The target is UPF0310 protein FAES_4728, from Cytophagales.

Target sequence: MNQPRYWVVVASRDHALNGVEQGILQANHGKPAPLRRMQPGDGVVIYAPKRQYGQTEPYQHFVALGVVCQGPVFQADVSPDFRPFRRHADYQPVTEIPIQPLLERLTFIENKTHWGNKFRFGCFDIPAADFALIRSAMTSDAHD

Starting minibinder, 64 residues: MSKLERLYLKYIPYVPEEDQRQMKILLKMRMEEVEGLPESHPKYQRVAKEFEDFFIKFIEDQYQ

All the structures here are modelled, and every effect on binding is predicted from those models rather than measured.

## Arginine at 62

What does Q62R do in the binder's third helix? It is predicted to weaken binding. The original Gln62 only grazes the target's Asn111, His114 and Asn117, and with arginine the binder has no reliable modelled position. A long, positive side chain may be a poor fit so near the target's Lys118. The starting design remains the reference, the best design so far and the one each new variant is built on and compared with.

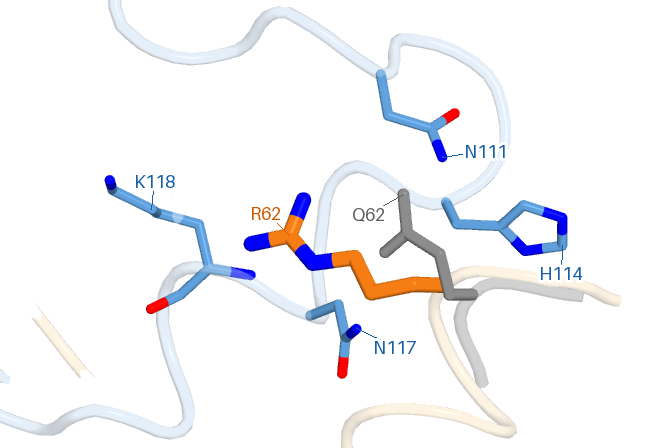
Q62R laid onto the reference pose near target Asn111, His114, Asn117 and Lys118, with the old side chain gray, the new one orange and target residues blue. Throughout, dashed lines are the polar contacts of just the one model drawn; a bond that most other predictions lack is treated as absent in the text.

## Leucine at 58

How does F58L, also in helix 3, compare? Predicted binding weakens. Phe58 rests against the target's Asn117 and Phe121 and makes a backbone hydrogen bond to Asn117, whereas the leucine variant cannot be placed with confidence. Leucine is still hydrophobic, which suggests that the size or flat face of the ring matters here. Phe58 stays.

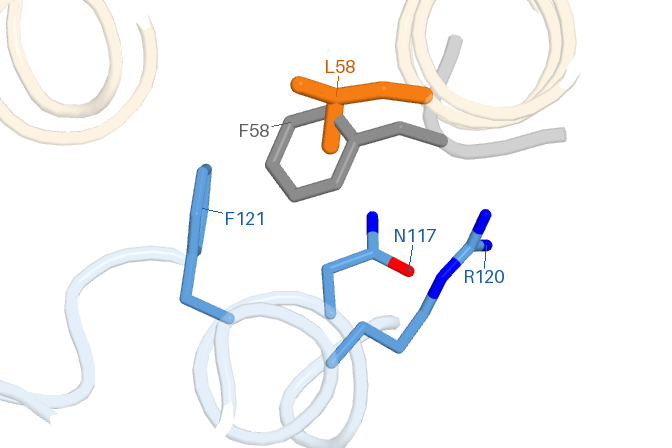
F58L beside target Asn117, Arg120 and Phe121.

## Glycine at 18

What happens when E18G removes a side chain from helix 2? The mutation is predicted to strengthen binding. Glu18 presses against the target's Glu110, putting negative charges side by side. Glycine ends that encounter and makes a backbone hydrogen bond to the target's Lys118.

Elsewhere, binder Gln22 gains a hydrogen bond to target Asp125, while binder Arg30 comes near the similarly charged target Lys31. The relief at Glu110 and the new bonds probably outweigh that cost, and E18G joins the reference.

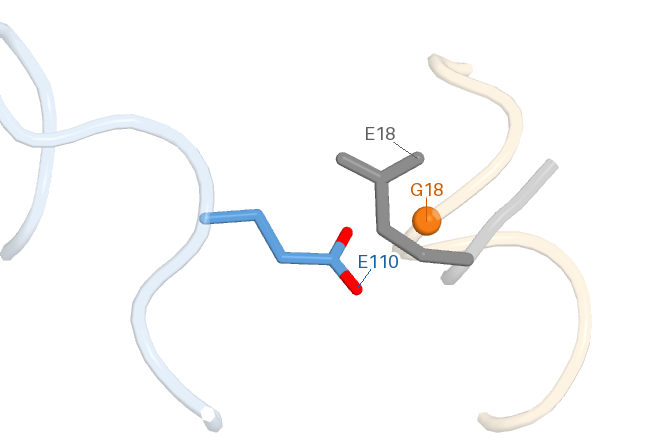
E18G next to target Glu110.

## Glutamine at 54

What is the effect of F54Q, which swaps a ring in helix 3 for a polar amide? It is predicted to weaken binding sharply. Phe54 lies against the target's Arg120 and Phe121, and no dependable complex emerges with glutamine. The likely loss is a broad nonpolar surface that can cover both an aromatic ring and the long stem of an arginine. The reference keeps Phe54.

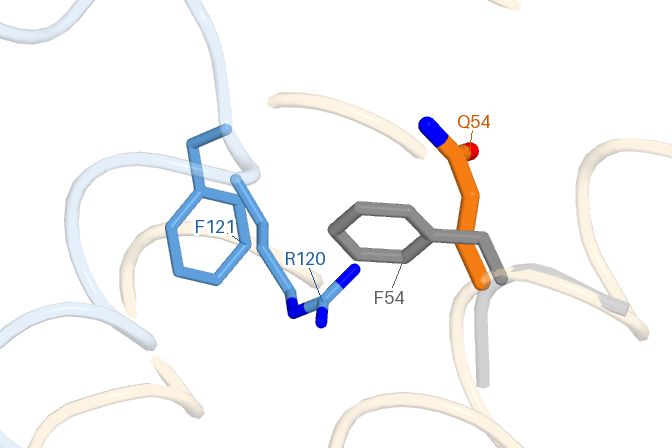
F54Q overlaid on the reference pose, with target Arg120 and Phe121.

## Lysine at 18

How does a positive charge at position 18 fare, in G18K? Binding is predicted to become much weaker. Gly18 has its backbone hydrogen bond to the target's Lys118, but the lysine variant's placement is uncertain. Lysine might have been expected to pair with the target's Glu110, so charge alone cannot explain this position. Glycine outperforms long side chains of either sign, which hints that space is tight, and it stays.

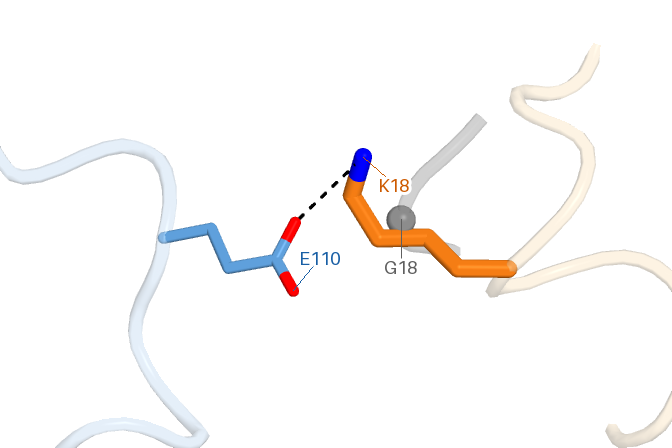
G18K with target Glu110.

## Methionine at 22

What if Q22M makes this helix 2 position nonpolar? The prediction is a large weakening of binding, so the mutation is dropped. Gln22 nestles against the target's Phe121 and Phe124 while hydrogen bonding to Asp125. Methionine could suit the aromatic neighbours, but it cannot donate that bond. This is a plausible cause, although the variant's model is too uncertain to show its contacts.

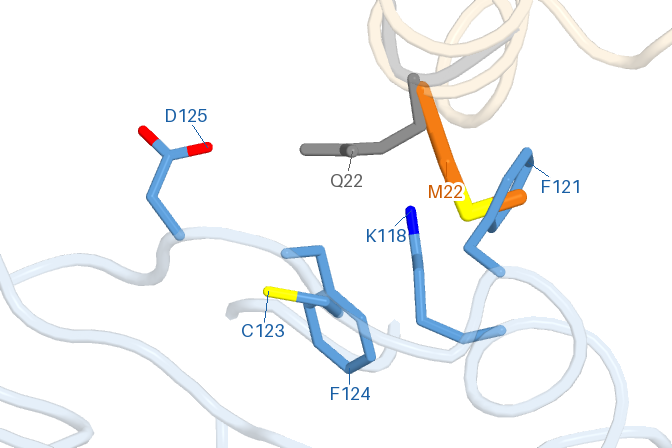
Q22M superimposed on the reference pose among target Lys118, Phe121, Cys123, Phe124 and Asp125.

## Glutamate at 21

What does reversing a charge in helix 2 with R21E do? It is predicted to weaken binding greatly. Arg21 has mixed surroundings, forming a salt bridge with the target's Asp125 while sitting near its positive Arg5. Glutamate would exchange the attraction and the repulsion, and it yields no convincing bound arrangement. The Asp125 pairing appears to matter more, and Arg21 is retained.

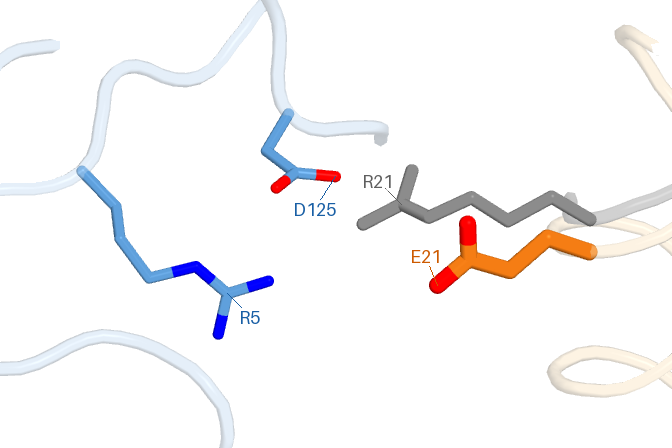
R21E near target Arg5 and Asp125.

## Aspartate at 33

How much does length matter in E33D, which keeps the charge? A great deal: predicted binding is far weaker. Glu33, in helix 2, lies along the target's Lys31 and forms a salt bridge with it. Aspartate is one carbon shorter and less comfortable in a helix, either of which could contribute, but there is no trustworthy pose to check. Glu33 remains.

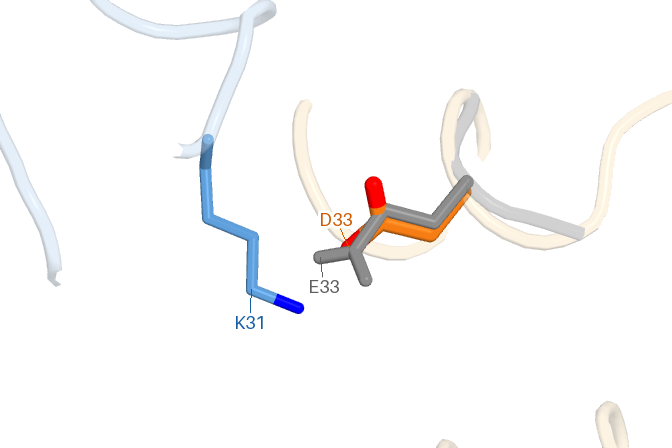
E33D beside target Lys31.

## Serine at 62, asparagine at 64

What comes of shortening two glutamines near the binder's end, with Q62S and Q64N? Together they are predicted to strengthen binding substantially. Where Gln62 only brushes the target's His114 and Asn117, Ser62 makes a backbone hydrogen bond to Asn111 and a hydrogen bond to Asn117. In the terminal loop, Asn64 skims the target's His114 just as Gln64 does.

The contacts suggest that a small hydroxyl side chain suits this polar patch, but neither mutation is tested alone, so the gain belongs to the pair. Both enter the reference.

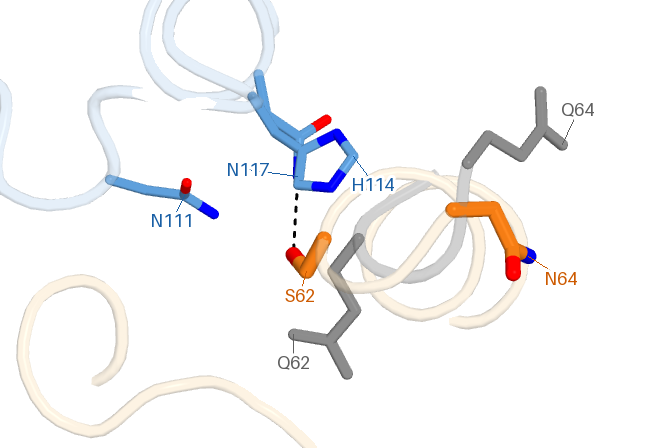
Q62S and Q64N with target Asn111, His114 and Asn117.

## Tyrosine at 58

What does an added hydroxyl do in F58Y? This variant is predicted to bind more weakly. Like phenylalanine, tyrosine sits against the target's Asn117 and Phe121 and keeps the backbone hydrogen bond to Asn117, so the contacts do not explain the difference. Phe58 stays, now preferred over both a smaller side chain and a more polar ring.

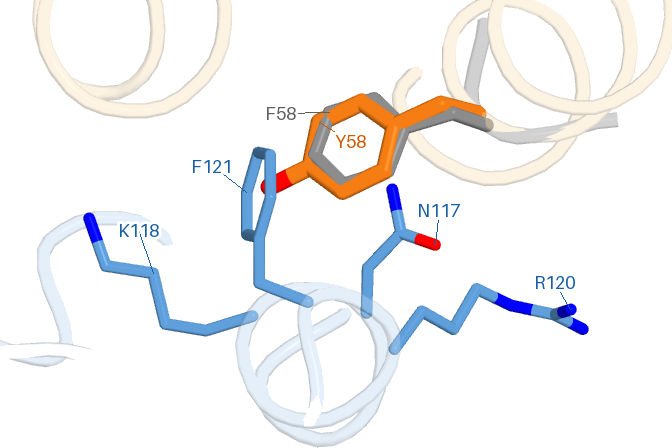
F58Y among target Asn117, Lys118, Arg120 and Phe121.

## Arginine at 32, isoleucine at 54

How do E32R in helix 2 and F54I in helix 3 perform together? The pair is predicted to weaken binding severely, and neither is kept. In the reference, Glu32 hardly reaches the target's Ala33, while Phe54 covers Arg120 and Phe121. The variant has no well-defined position on the target. Losing the ring would fit the F54Q result, but arginine also adds positive charge near an already positive surface, and the effects cannot be separated.

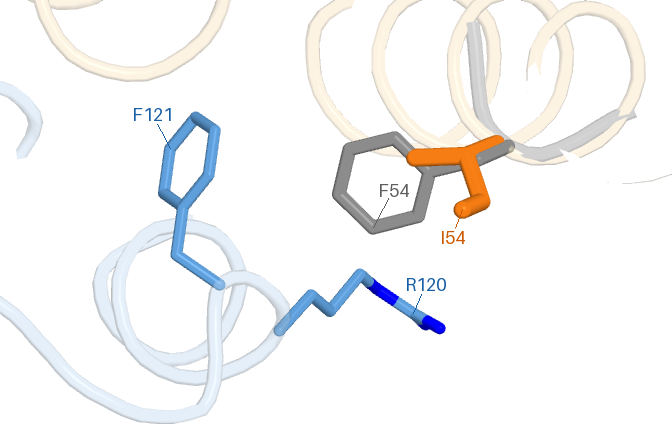
F54I placed on the reference pose next to target Arg120 and Phe121.

## Glutamate at 22

What happens when Q22E turns an amide into an acid of similar shape? It is predicted to weaken binding. Glu22 preserves the packing against the target's Phe121 and Phe124 and even gains a salt bridge to Arg37. However, the hydrogen bond to the target's Asp125 gives way to a close approach of negative charges. As with methionine, the missing hydrogen bond donor seems important, so Gln22 stays.

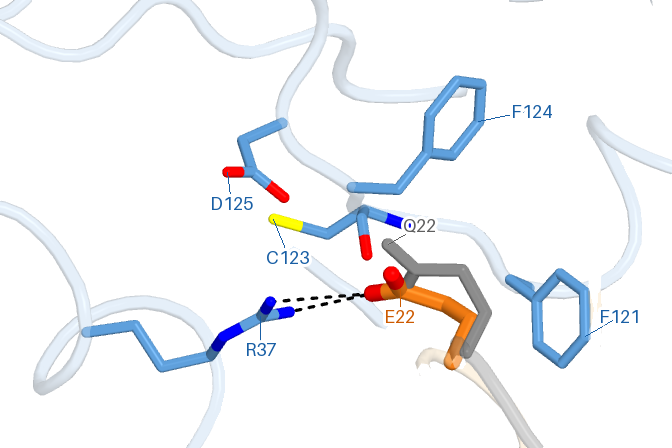
Q22E surrounded by target Arg37, Phe121, Cys123, Phe124 and Asp125.

## Aspartate at 29

How does M29D, trading a hydrophobic side chain in helix 2 for a short acid, turn out? Predicted binding strengthens. Met29 leans on the target's Ala33, Pro34 and Arg37. Aspartate keeps the Ala33 contact and forms a salt bridge with Arg37, which is probably worth more than the packing given up.

Nearby, binder Asp19 settles against target Phe121, binder Arg21 no longer crowds the like-charged target Arg37, and binder Ile25 loses its packing on that same arginine. M29D is carried forward.

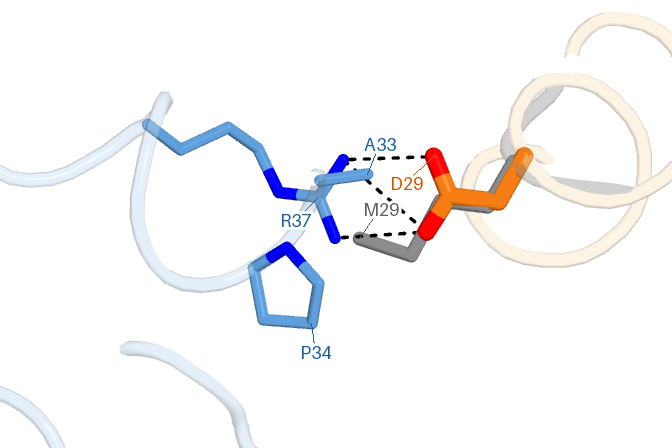
M29D with target Ala33, Pro34 and Arg37.

## Phenylalanine at 19

What does D19F do by adding an aromatic ring to helix 2? The mutation is predicted to weaken binding. Asp19 touches the target's Phe121 and forms a salt bridge with Lys118, while phenylalanine contacts both without any charge pairing. The binder's Gly18 also loses its backbone bond to Lys118, and Gln22 loses its hold on the target's Phe124 and Asp125. The bulky ring appears to unsettle its neighbours, and the reference keeps Asp19.

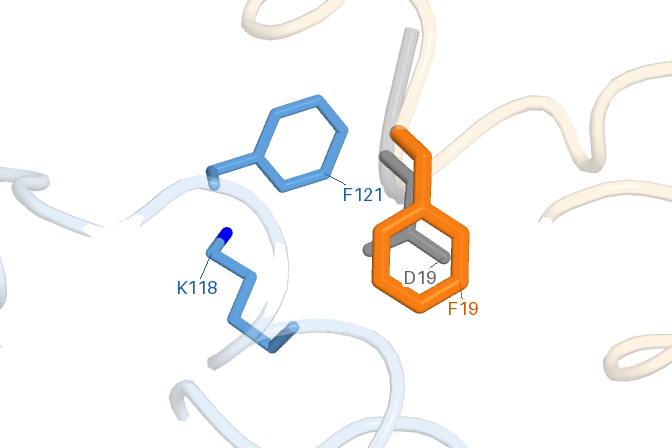
D19F beside target Lys118 and Phe121.

## Tryptophan at 57, threonine at 62

What is the result of combining K57W and S62T in helix 3? Binding is predicted to weaken considerably. Trp57 lies against the target's Arg120 as Lys57 does, without the charge repulsion. Thr62 retains serine's hydrogen bond to the target's Asn117 but loses the backbone bond to Asn111, and binder Phe58 loses its backbone bond to Asn117. Extra bulk at either position could be nudging the helix away from this patch. Neither mutation is adopted.

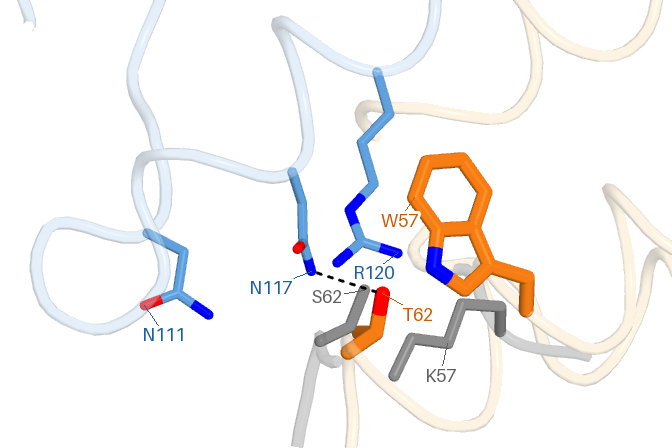
K57W and S62T with target Asn111, Asn117 and Arg120.

## Histidine at 25

How does I25H in helix 2 affect the design? It is predicted to weaken binding by a wide margin. Ile25 makes only glancing contact with the target's Arg37, and histidine packs against it more fully. Over in helix 3, though, binder Asp61 loses its salt bridge to target Arg120, and the charge of binder Lys57 is no longer close to that arginine. A shift in how the binder sits may cost more than the local contact gains. Ile25 stays.

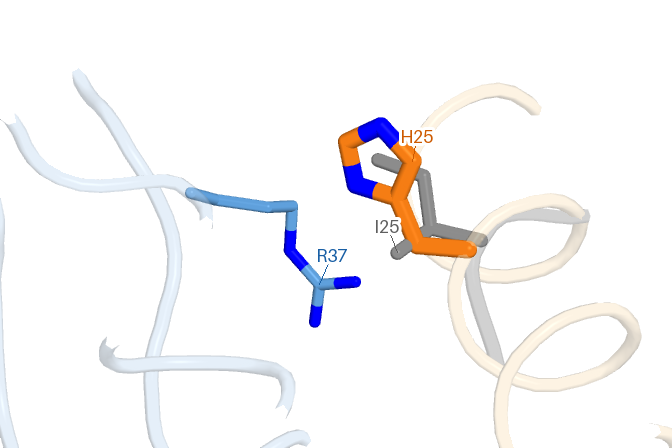
I25H next to target Arg37.

## Valine at 33

What happens with a small, nonpolar side chain in E33V? Weaker binding is predicted. Glu33 provides both packing and a salt bridge at the target's Lys31, while valine makes no consistent contact with the target. Taken with E33D, this suggests that the position needs reach as well as negative charge, and Glu33 is kept.

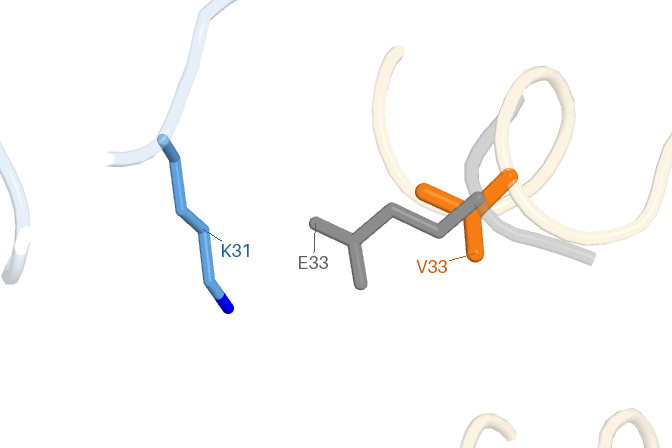
E33V near target Lys31.

## What the predictions favor

The best design overall carries E18G, M29D, Q62S and Q64N, and is predicted to bind much more strongly than the starting design, with a confidently modelled interface.

Final sequence: MSKLERLYLKYIPYVPEGDQRQMKILLKDRMEEVEGLPESHPKYQRVAKEFEDFFIKFIEDSYN

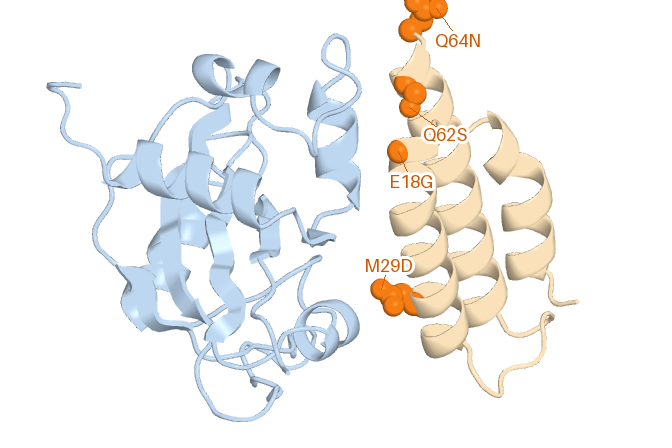
The whole final complex, with the target pale blue, the binder pale orange and the side chains that differ from the start shown as orange spheres.

The predictions favor a binder that covers the target's Phe121 and neighbouring Arg120. Binder Phe54 and Phe58 do this from helix 3, while Asp19, Gln22 and Met23 meet Phe121 from helix 2. Every variant that replaces either phenylalanine is predicted to bind less well, even the one with tyrosine.

Around that centre, they favor matching charges: binder Asp19 with target Lys118, Asp29 with Arg37, Glu32 with Arg36, Glu33 with Lys31, and Asp61 with Arg120. Binder Arg21 supplies the opposite pairing with target Asp125, which also accepts a hydrogen bond from the neutral amide of binder Gln22. Small residues are favored at binder positions 18 and 62, with glycine near target Glu110 and serine by Asn111 and Asn117, although serine's gain is seen only together with Q64N.

The same predictions argue against placing acids beside the target's Glu110 or Asp125, shortening the binder's Glu33, or putting bulky side chains at binder positions 18, 19 and 62. They also caution against chasing extra local contact, as with histidine at binder position 25, when it comes with the loss of a salt bridge elsewhere.